Fitting a nanobody to a DUF4325 protein

The site on this DUF4325 domain-containing protein from Bacillales posed a problem of mixed chemistry. Its helices and loops set leucines and valines close to acids and bases, so a binder had to cover hydrocarbon without leaving charged groups stripped of water and short of partners. All structures and binding effects described here were predicted by computation, not measured.

Target sequence: MKISVKKVIDSNIAVSASKGELLFKEVSNALLQNDYVELDFSEITDLTTAFLNVAIGHLYKNFSSEELNEKLKLLNLDELDMYLVTQVIQRVKKNEEEEEEFKQLIKEVLDDGESSSY

Starting nanobody: QVQLQESGGGLVQPGGSLRLSCAASGFTFEEYNMYWVRQAPEKGLEWVSTIKPGGDDTYYKDSVKGRFTVSRDNAKNTLYLQMNSLKPEDAAQYYCAALYETRSLTLLYRGQGTQVTVSS

Modelled complex:
């Protein structure tokens, strides 16, 4: 079963949790019916960890990694976006919120002063 | 304009409770991972808790597990931290932070903080 991400979320922009929930429900329903799922990310121009955590990360809380490795394929993601997906999945599987890398990121970005809080 | 405003800090005795709030504006709250961090005098920033936009995705520093509860209300653009059984080592300036993370762009915003003081 091929699922178009753009069609499910009705947008090229995959950045919000609410749009992530739409995709999660569609994929979950297909997996519960024992279908093989191909997620097609064609035409998605913006992708965040906030969207991916809900759409993909939550699948790893509801289905085994073995089942998802067999039945779920992600199509038309480039190397950078696929790496982002991998990071989201790893964070969920470790059941740990913060790796040393995230702690370092907070320190570097906040100490650099590029972000503002006004 | 991106704004994060913390409130709810104060002076409390050991074993007491406080509830911190962080009101967010100027960005789409559900697109951001939210964090609580703290800084005590003469110490660096310390991560306390994470909550992701998808419901119950919560994470805690080991020293606060079971005592602190993070939550968010996406409809009100507000982040919360319920702090129970407070200890002297929890005394710090507490900041909320918001992270927008893509393949190539990382935006991290932090508020001005609210002071939590725990004294006997």
């Amino acid at each position: 079963m091929k699922i178009s991400v753009k069609k499910v979320i009705d947008s090229n922009i995959a950045v919000s949790a609410s749009k992530g929930e739409l995709l999660f429900k569609e994929v979950s329903n297909a997996l519960l019916q024992n279908d093989y799922v191909e997620l097609d990310f064609s035409e998605i121009t913006d992708l965040t960890t906030a969207f991916l955590n809900v759409a993909i990360g939550h699948l790893y809380k509801n289905f085994s990694s073995e089942e998802l490795n067999e039945k779920l394929k992600l199509l038309n993601l480039d190397e950078l976006d696929m790496y982002l997906v991998t990071q989201v999945i790893q964070r969920v599987k470790k059941n740990e919120e913060e790796e040393e890398e995230f702690k370092q990121l907070i320190k570097e970005v906040l100490d650099d002063g590029e972000s503002s809080s006004y | 304009q991106v704004q994060l405003q913390e409130s709810g800090g104060g002076l409390v005795q050991p074993g007491g409770s406080l509830r911190l709030s962080c009101a967010a504006s100027g960005f789409t709250f559900e697109e951001y991972n939210m964090y609580w961090v703290r800084q005590a005098p003469e110490k660096g920033l310390e991560w306390v808790s994470t909550i992701k936009p998808g419901g119950d995705d919560t994470y805690y520093k080991d020293s606060v597990k079971g005592r602190f509860t993070v939550s968010r209300d996406n409809a009100k653009n507000t982040l919360y931290l319920q702090m129970n059984s407070l200890k002297p080592e929890d005394a710090a300036q507490y900041y909320c932070a918001a992270l927008y993370e893509t393949r190539s762009l990382t935006l991290l915003y932090r508020g001005q903080g609210t002071q939590v003081t725990v004294s006997s």

Residues were numbered sequentially along each chain, not by an antibody convention. Each mutant was made from, and compared with, the best design up to that point, called the reference. Replacements were always in the nanobody and carried forward only if they improved on the reference.

1. Lysine 52 to threonine changed a CDR2 residue that grazed target Asn53 and Arg91. Predicted binding was weaker. The mutant had no reliable placement on the target, and one possible reason was that threonine was too short to span the gap.

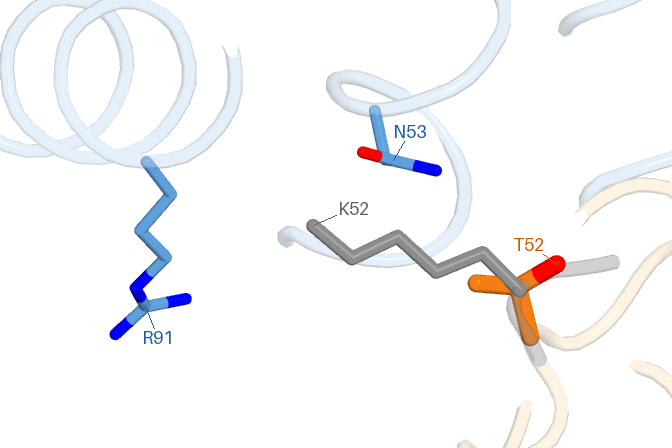
Lysine 52 to threonine, with the old side chain in gray, the new one in orange, and target Asn53 and Arg91 in blue. Each close-up shows one of several predicted models, with close polar atoms joined by dashes; a bond that most other predictions lack is treated as absent in the text.

2. Threonine 50 to lysine, also in CDR2, lengthened a side chain in faint contact with target Glu98. This weakened predicted binding and left the arrangement of the complex uncertain. Despite the nearby acid, there may have been too little room for lysine.

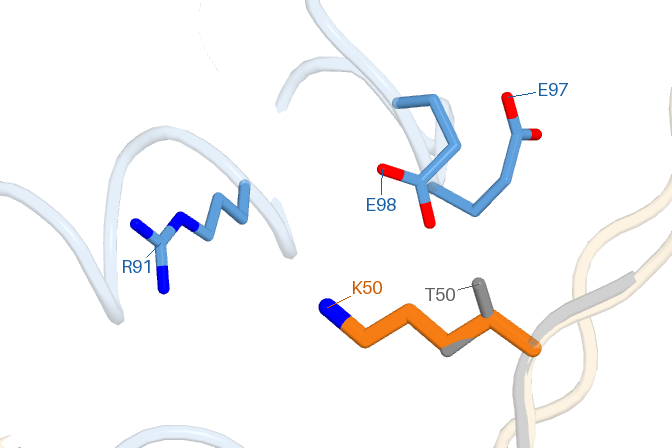
Threonine 50 to lysine, overlaid on the reference pose, with target Arg91, Glu97 and Glu98.

3. Glutamate 30 to glutamine came with tyrosine 100 to asparagine. In CDR1, Glu30 had rested against target Ser16 and hydrogen-bonded to Ala17 and Ser18, while Tyr100 in CDR3 lay on target Thr48. The pair gave weaker predicted binding, with no dependable geometry. Altered hydrogen bonding or the missing ring could each have been responsible.

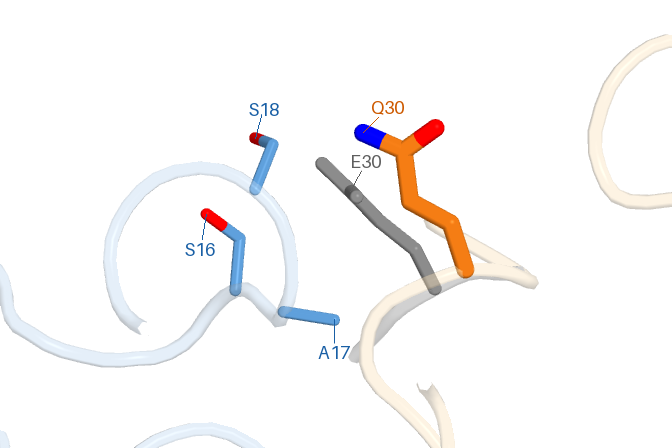
Glutamate 30 to glutamine, overlaid on the reference pose, with target Ser16, Ala17 and Ser18.

4. Glutamate 101 to glutamine and leucine 108 to valine both fell in CDR3. The glutamate had hydrogen-bonded to target Thr49 and formed a salt bridge with Arg91; the leucine had nestled against target Ile106, Val109 and Leu110. Binding was predicted to be weaker. No clear docking emerged, and the loss of charge could not be separated from the loss of bulk.

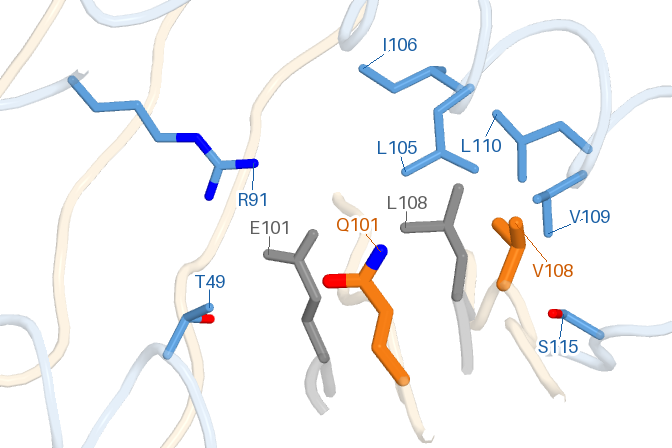
Glutamate 101 to glutamine and leucine 108 to valine, overlaid on the reference pose, with target Thr49, Arg91, Ile106, Val109 and Leu110.

5. Glutamate 101 to lysine reversed the charge facing target Thr49 and Arg91, while leucine 108 to valine again shortened the side chain on target Ile106, Val109 and Leu110. Predicted binding came out weaker. The complex was poorly defined, although repulsion from Arg91 was a plausible contributor.

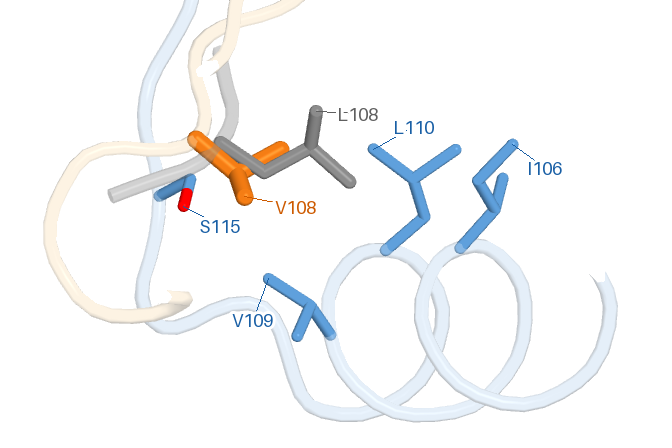
Leucine 108 to valine, overlaid on the reference pose, with target Ile106, Val109 and Leu110.

6. Glutamate 101 to glutamine, on its own, neutralized the partner of target Thr49 and Arg91. The result was weaker predicted binding and no settled orientation. Because glutamine is nearly the same shape as glutamate, this suggested that the carboxylate itself mattered.

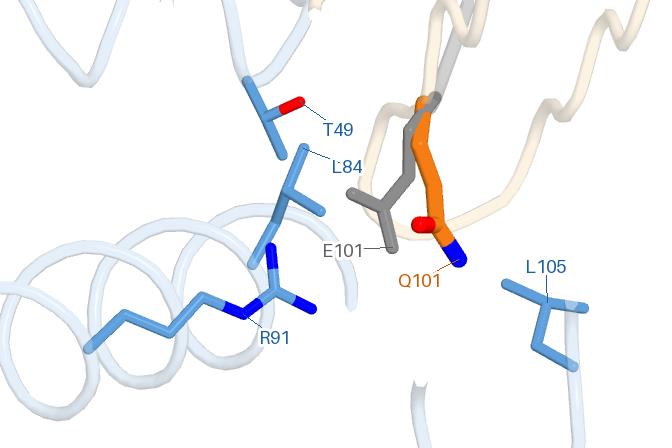
Glutamate 101 to glutamine, overlaid on the reference pose, with target Thr49, Leu84 and Arg91.

7. Glycine 54 to serine added a side chain where CDR2 brushed target Val54 and His58. Predicted binding weakened, and the mutant could not be placed with confidence. The loop may have needed glycine's small size or its freedom of backbone angle.

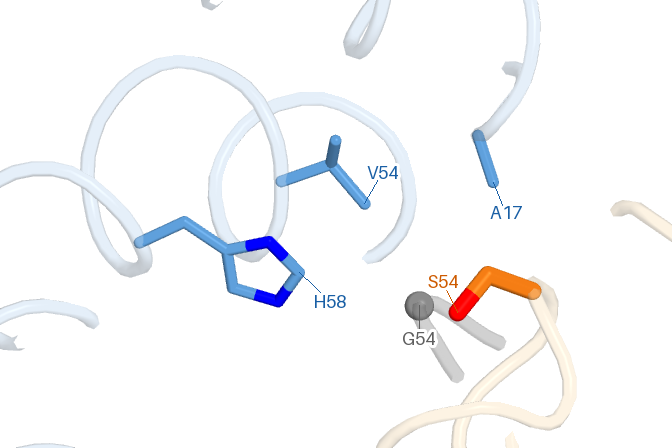
Glycine 54 to serine, with target Ala17, Val54 and His58.

8. Tyrosine 35 to phenylalanine removed the hydroxyl from a CDR1 ring that leaned on target Phe102. The prediction was for weaker binding, without a trustworthy structure. Phenylalanine should have been able to pack similarly, so the contacts did not explain the loss.

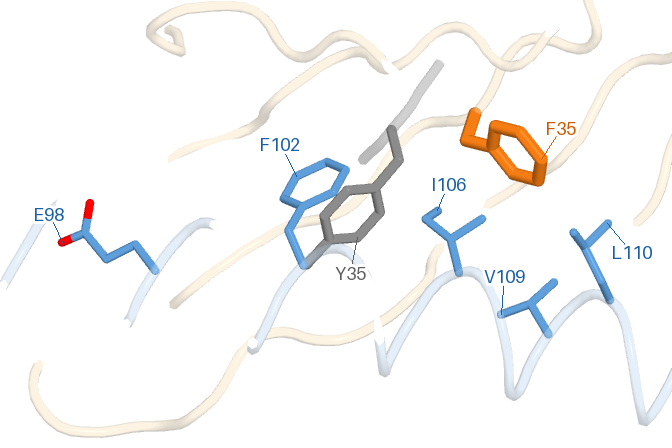
Tyrosine 35 to phenylalanine, with target Glu98, Phe102 and Ile106.

9. Threonine 106 to arginine and leucine 107 to lysine changed CDR3 neighbours that had only skimmed target Leu105 and Ser115, respectively. Predicted binding was far stronger, and this mutant became the reference. Arg106 lay against target Leu105 and formed salt bridges with the target's Glu101 and Glu108, whereas Lys107 found no lasting partner. Elsewhere, nanobody Thr50 settled against target Glu98, and nanobody Tyr59 gained packing and a hydrogen bond to the backbone of target Lys93. Arginine's long stem and charged tip seemed well suited to a leucine flanked by acids, but the credit belonged to the two replacements jointly.

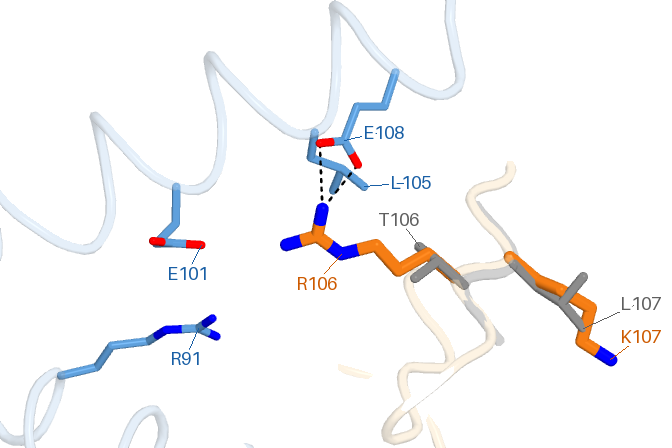
Threonine 106 to arginine and leucine 107 to lysine, with target Glu101, Leu105 and Glu108.

10. Glutamate 101 to lysine and leucine 108 to valine were repeated in the new reference. The glutamate had still engaged target Thr49 and Arg91, and the leucine had touched target Leu105 and Val109. Predicted binding was far weaker, and no convincing complex remained. Charge reversal was a likely cause, though the smaller valine could have shared the blame.

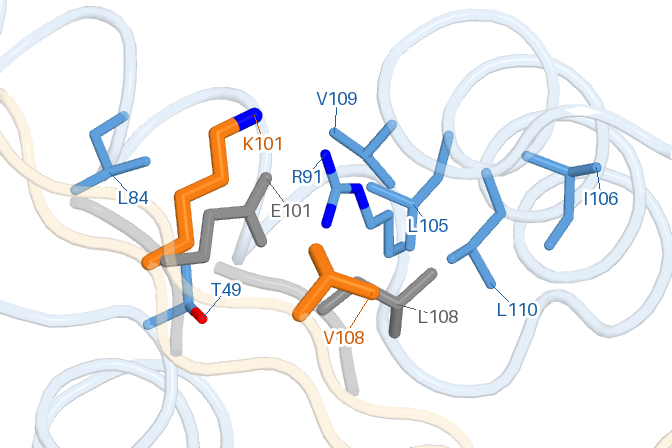
Glutamate 101 to lysine and leucine 108 to valine, overlaid on the reference pose, with target Thr49, Arg91, Leu105 and Val109.

11. Arginine 106 to lysine exchanged one base for another at the position contacting target Glu101, Leu105 and Glu108. Weaker predicted binding followed. Lysine kept the contact with Leu105 and the bridge to Glu108 but lacked the bridge to target Glu101, and nanobody Tyr59 lost its hold on target Lys93 and Lys94. Arginine's broad guanidinium group apparently offered more than positive charge alone.

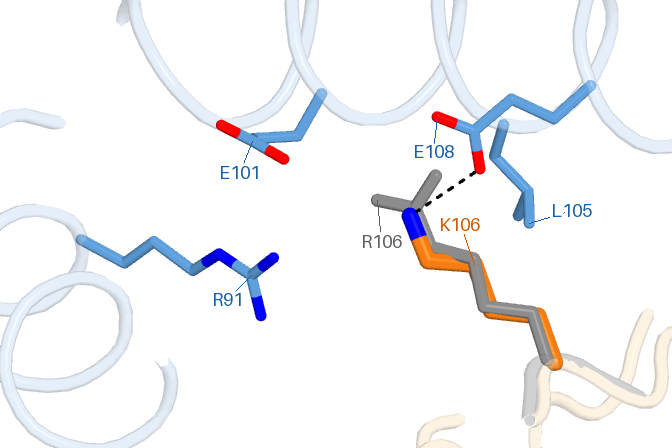
Arginine 106 to lysine, with target Glu101, Leu105 and Glu108.

12. Aspartate 56 to glutamine altered a CDR2 residue at the fringe of target His58 and Lys61. Predicted binding was weaker. Glutamine made the same marginal contacts, but other interactions disappeared: nanobody Asn33's hydrogen bond to target Thr49, Asp57's packing against target His58, and Tyr59's hydrogen bond to target Lys93. The acid may have helped position the loop through attraction to target Lys61.

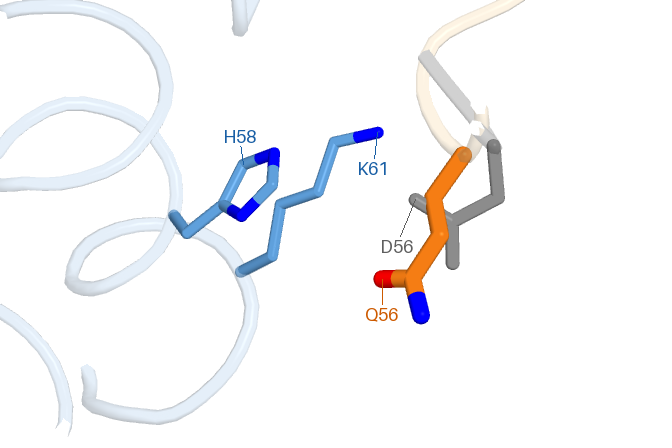
Aspartate 56 to glutamine, with target His58 and Lys61.

13. Lysine 52 to tyrosine replaced a side chain that by now rested on target Asn53 and formed a salt bridge with Glu98. Predicted binding grew stronger, and Tyr52 joined Arg106 and Lys107 in the reference. The ring kept the Asn53 contact without the bridge, while nanobody Asp57 lost its packing on target His58 and Tyr59 its contacts with target Lys93. These losses did not explain a gain. Perhaps a large neutral ring filled space that threonine could not, while removing a positive charge near target Arg91.

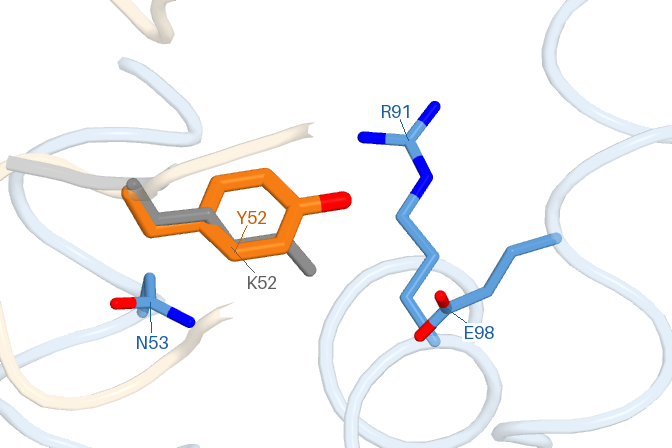
Lysine 52 to tyrosine, with target Asn53, Arg91 and Glu98.

14. Tyrosine 100 to tryptophan enlarged the CDR3 ring lying on target Thr48. Predicted binding was essentially unchanged, so tyrosine stayed. Tryptophan reached target Val15 as well as Thr48, and nanobody Val37 met target Ile106, but nanobody Asp62 drew close to the similarly charged target Glu99. Added packing and added repulsion may have cancelled.

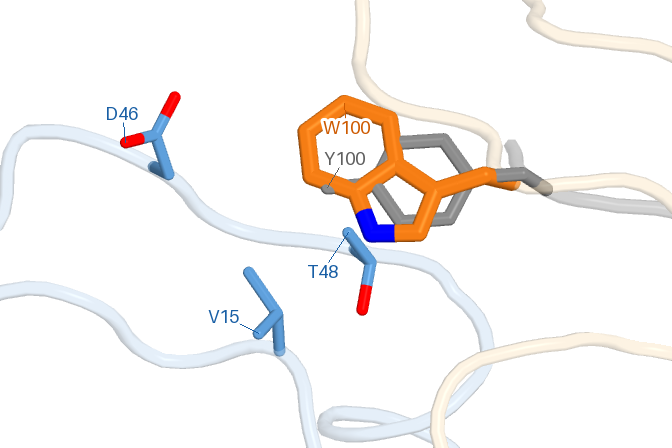
Tyrosine 100 to tryptophan, with target Val15, Asp46 and Thr48.

15. Glutamate 101 to lysine was combined with leucine 105 to serine. The glutamate had held target Thr49 and Arg91, whereas this CDR3 leucine had no persistent target contact. The mutant had much weaker predicted binding and no reliable placement. Suspicion fell on the charge reversal, although serine could also have changed the loop's shape.

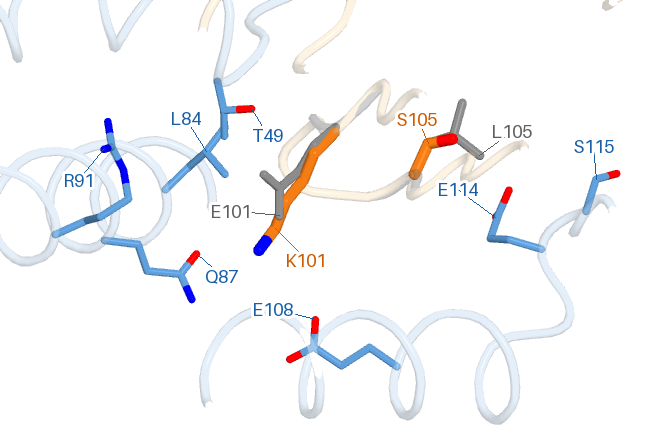
Glutamate 101 to lysine and leucine 105 to serine, with target Thr49, Arg91, Glu108 and Ser115.

16. Arginine 103 to serine shortened a CDR3 residue that had formed salt bridges with target Asp78 and Asp81 and lain along Leu80. Binding was predicted to be stronger, and Ser103 entered the reference. Serine hydrogen-bonded to target Asp81 and fitted against Leu80, Asp81 and Leu84. Nanobody Val37, Tyr52 and Tyr100 gained packing with target Ile106, Arg91 and Val15, respectively, although nanobody Glu101 lost its bridge to Arg91. The smaller residue probably let the surfaces sit closer, which can be worth more than salt bridges that compete with water.

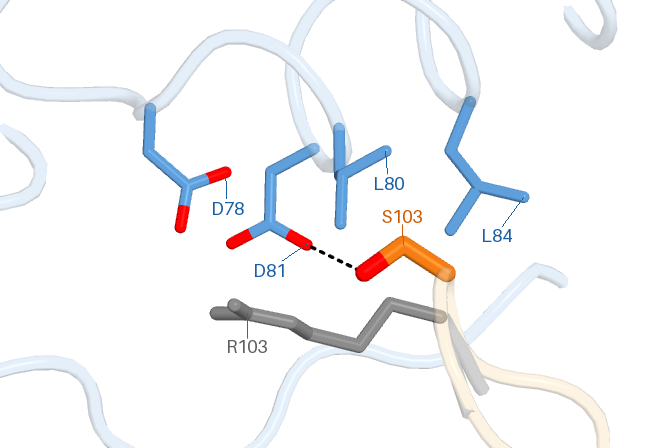
Arginine 103 to serine, with target Asp78, Leu80, Asp81 and Leu84.

17. Glutamate 101 to lysine was made alone, at a point when the glutamate touched and hydrogen-bonded to target Thr49 but no longer bridged to Arg91. Predicted binding became far weaker. Lysine retained the packing and backbone pairing with Thr49 and even bridged to the target's own Glu101, while nanobody Arg106 regained its bridge to target Glu108. However, the side-chain hydrogen bond with Thr49 vanished, as did the packing of nanobody Val37 and Arg110 on target Ile106 and Leu110. Taken with the glutamine mutant, this suggested that the position needed a carboxylate, perhaps as a strong hydrogen-bond acceptor.

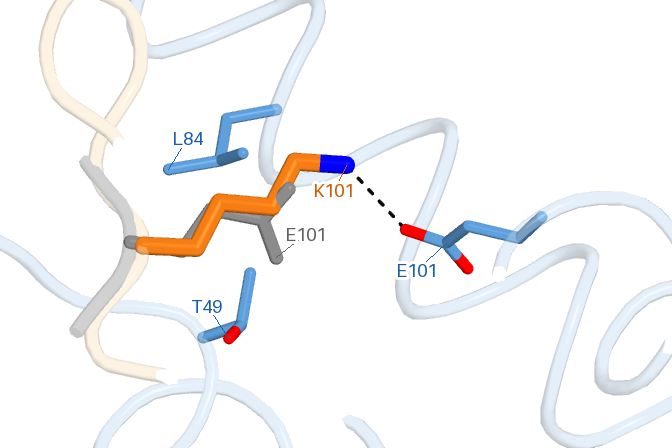
Glutamate 101 to lysine, with target Thr49, Leu84 and Glu101.

18. Tyrosine 52 to arginine replaced a ring that sat against target Asn53 and Arg91 and hydrogen-bonded to Arg91 and Glu97. Predicted binding was much weaker. Arginine kept the Asn53 contact and bridged to target Glu98, but brought its charge close to Arg91. The nanobody shifted, gaining contacts with target Glu98 and Glu108 while its framework residues Val37, Leu45 and Arg110 lost packing on target Ile106 or Leu110. Repulsion may have driven this shift, consistent with tyrosine's earlier advantage over lysine.

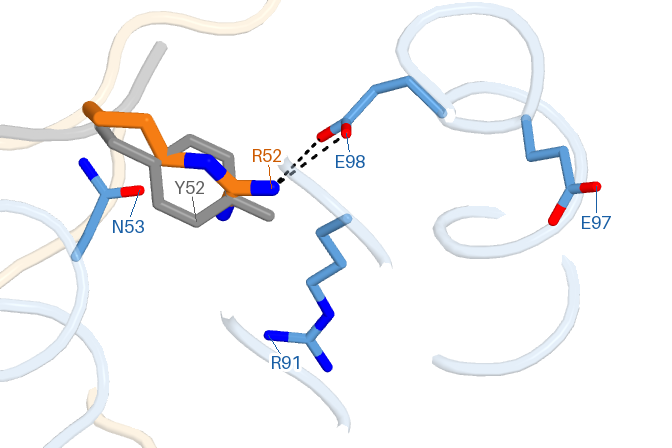
Tyrosine 52 to arginine, with target Asn53, Arg91, Glu97 and Glu98.

The best design in the series was mutant 16, with far stronger predicted binding than the start and a confidently modelled interface. It carried lysine 52 to tyrosine, arginine 103 to serine, threonine 106 to arginine and leucine 107 to lysine.

Final nanobody: QVQLQESGGGLVQPGGSLRLSCAASGFTFEEYNMYWVRQAPEKGLEWVSTIYPGGDDTYYKDSVKGRFTVSRDNAKNTLYLQMNSLKPEDAAQYYCAALYETSSLRKLYRGQGTQVTVSS

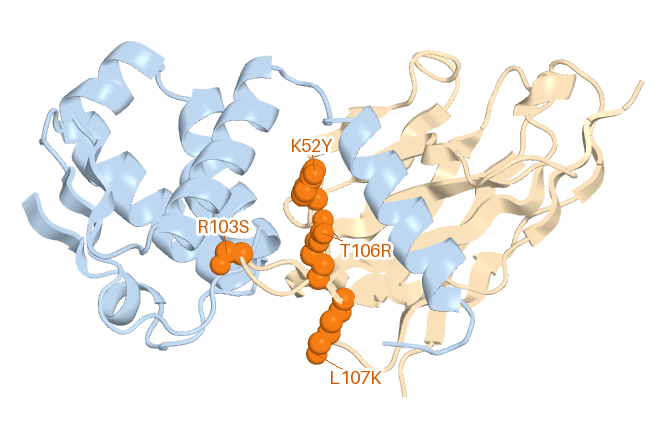
The whole final complex, with the target in pale blue, the nanobody in pale orange, and side chains that differ from the start as orange spheres.

For this target, the predictions favored a CDR3 with glutamate at 101 against target Thr49, a small polar residue at 103 beside target Asp81, and arginine over lysine at 106, although Arg106 finally retained only its packing on target Leu105. In CDR2, they favored a large neutral ring at 52 against target Asn53 and Arg91, threonine at 50, glycine at 54, and an acid at 56, which joined Asp57 in facing target His58 and Lys61. The final model also placed nanobody Glu30, Glu31 and Tyr100 along target Val15 to Ser18, and covered the target's hydrophobic Phe102, Ile106, Val109 and Leu110 with Tyr35, Val37, Leu45 and Leu108. Of those supporting residues only Tyr35 was varied alone, and its hydroxyl was preferred.

The predictions disfavored neutralizing or reversing the charge at nanobody position 101, placing a base at 50 or 52, and shrinking 52 to threonine. They also argued against buying a new salt bridge at the cost of the framework's packing on the target's hydrophobic helix.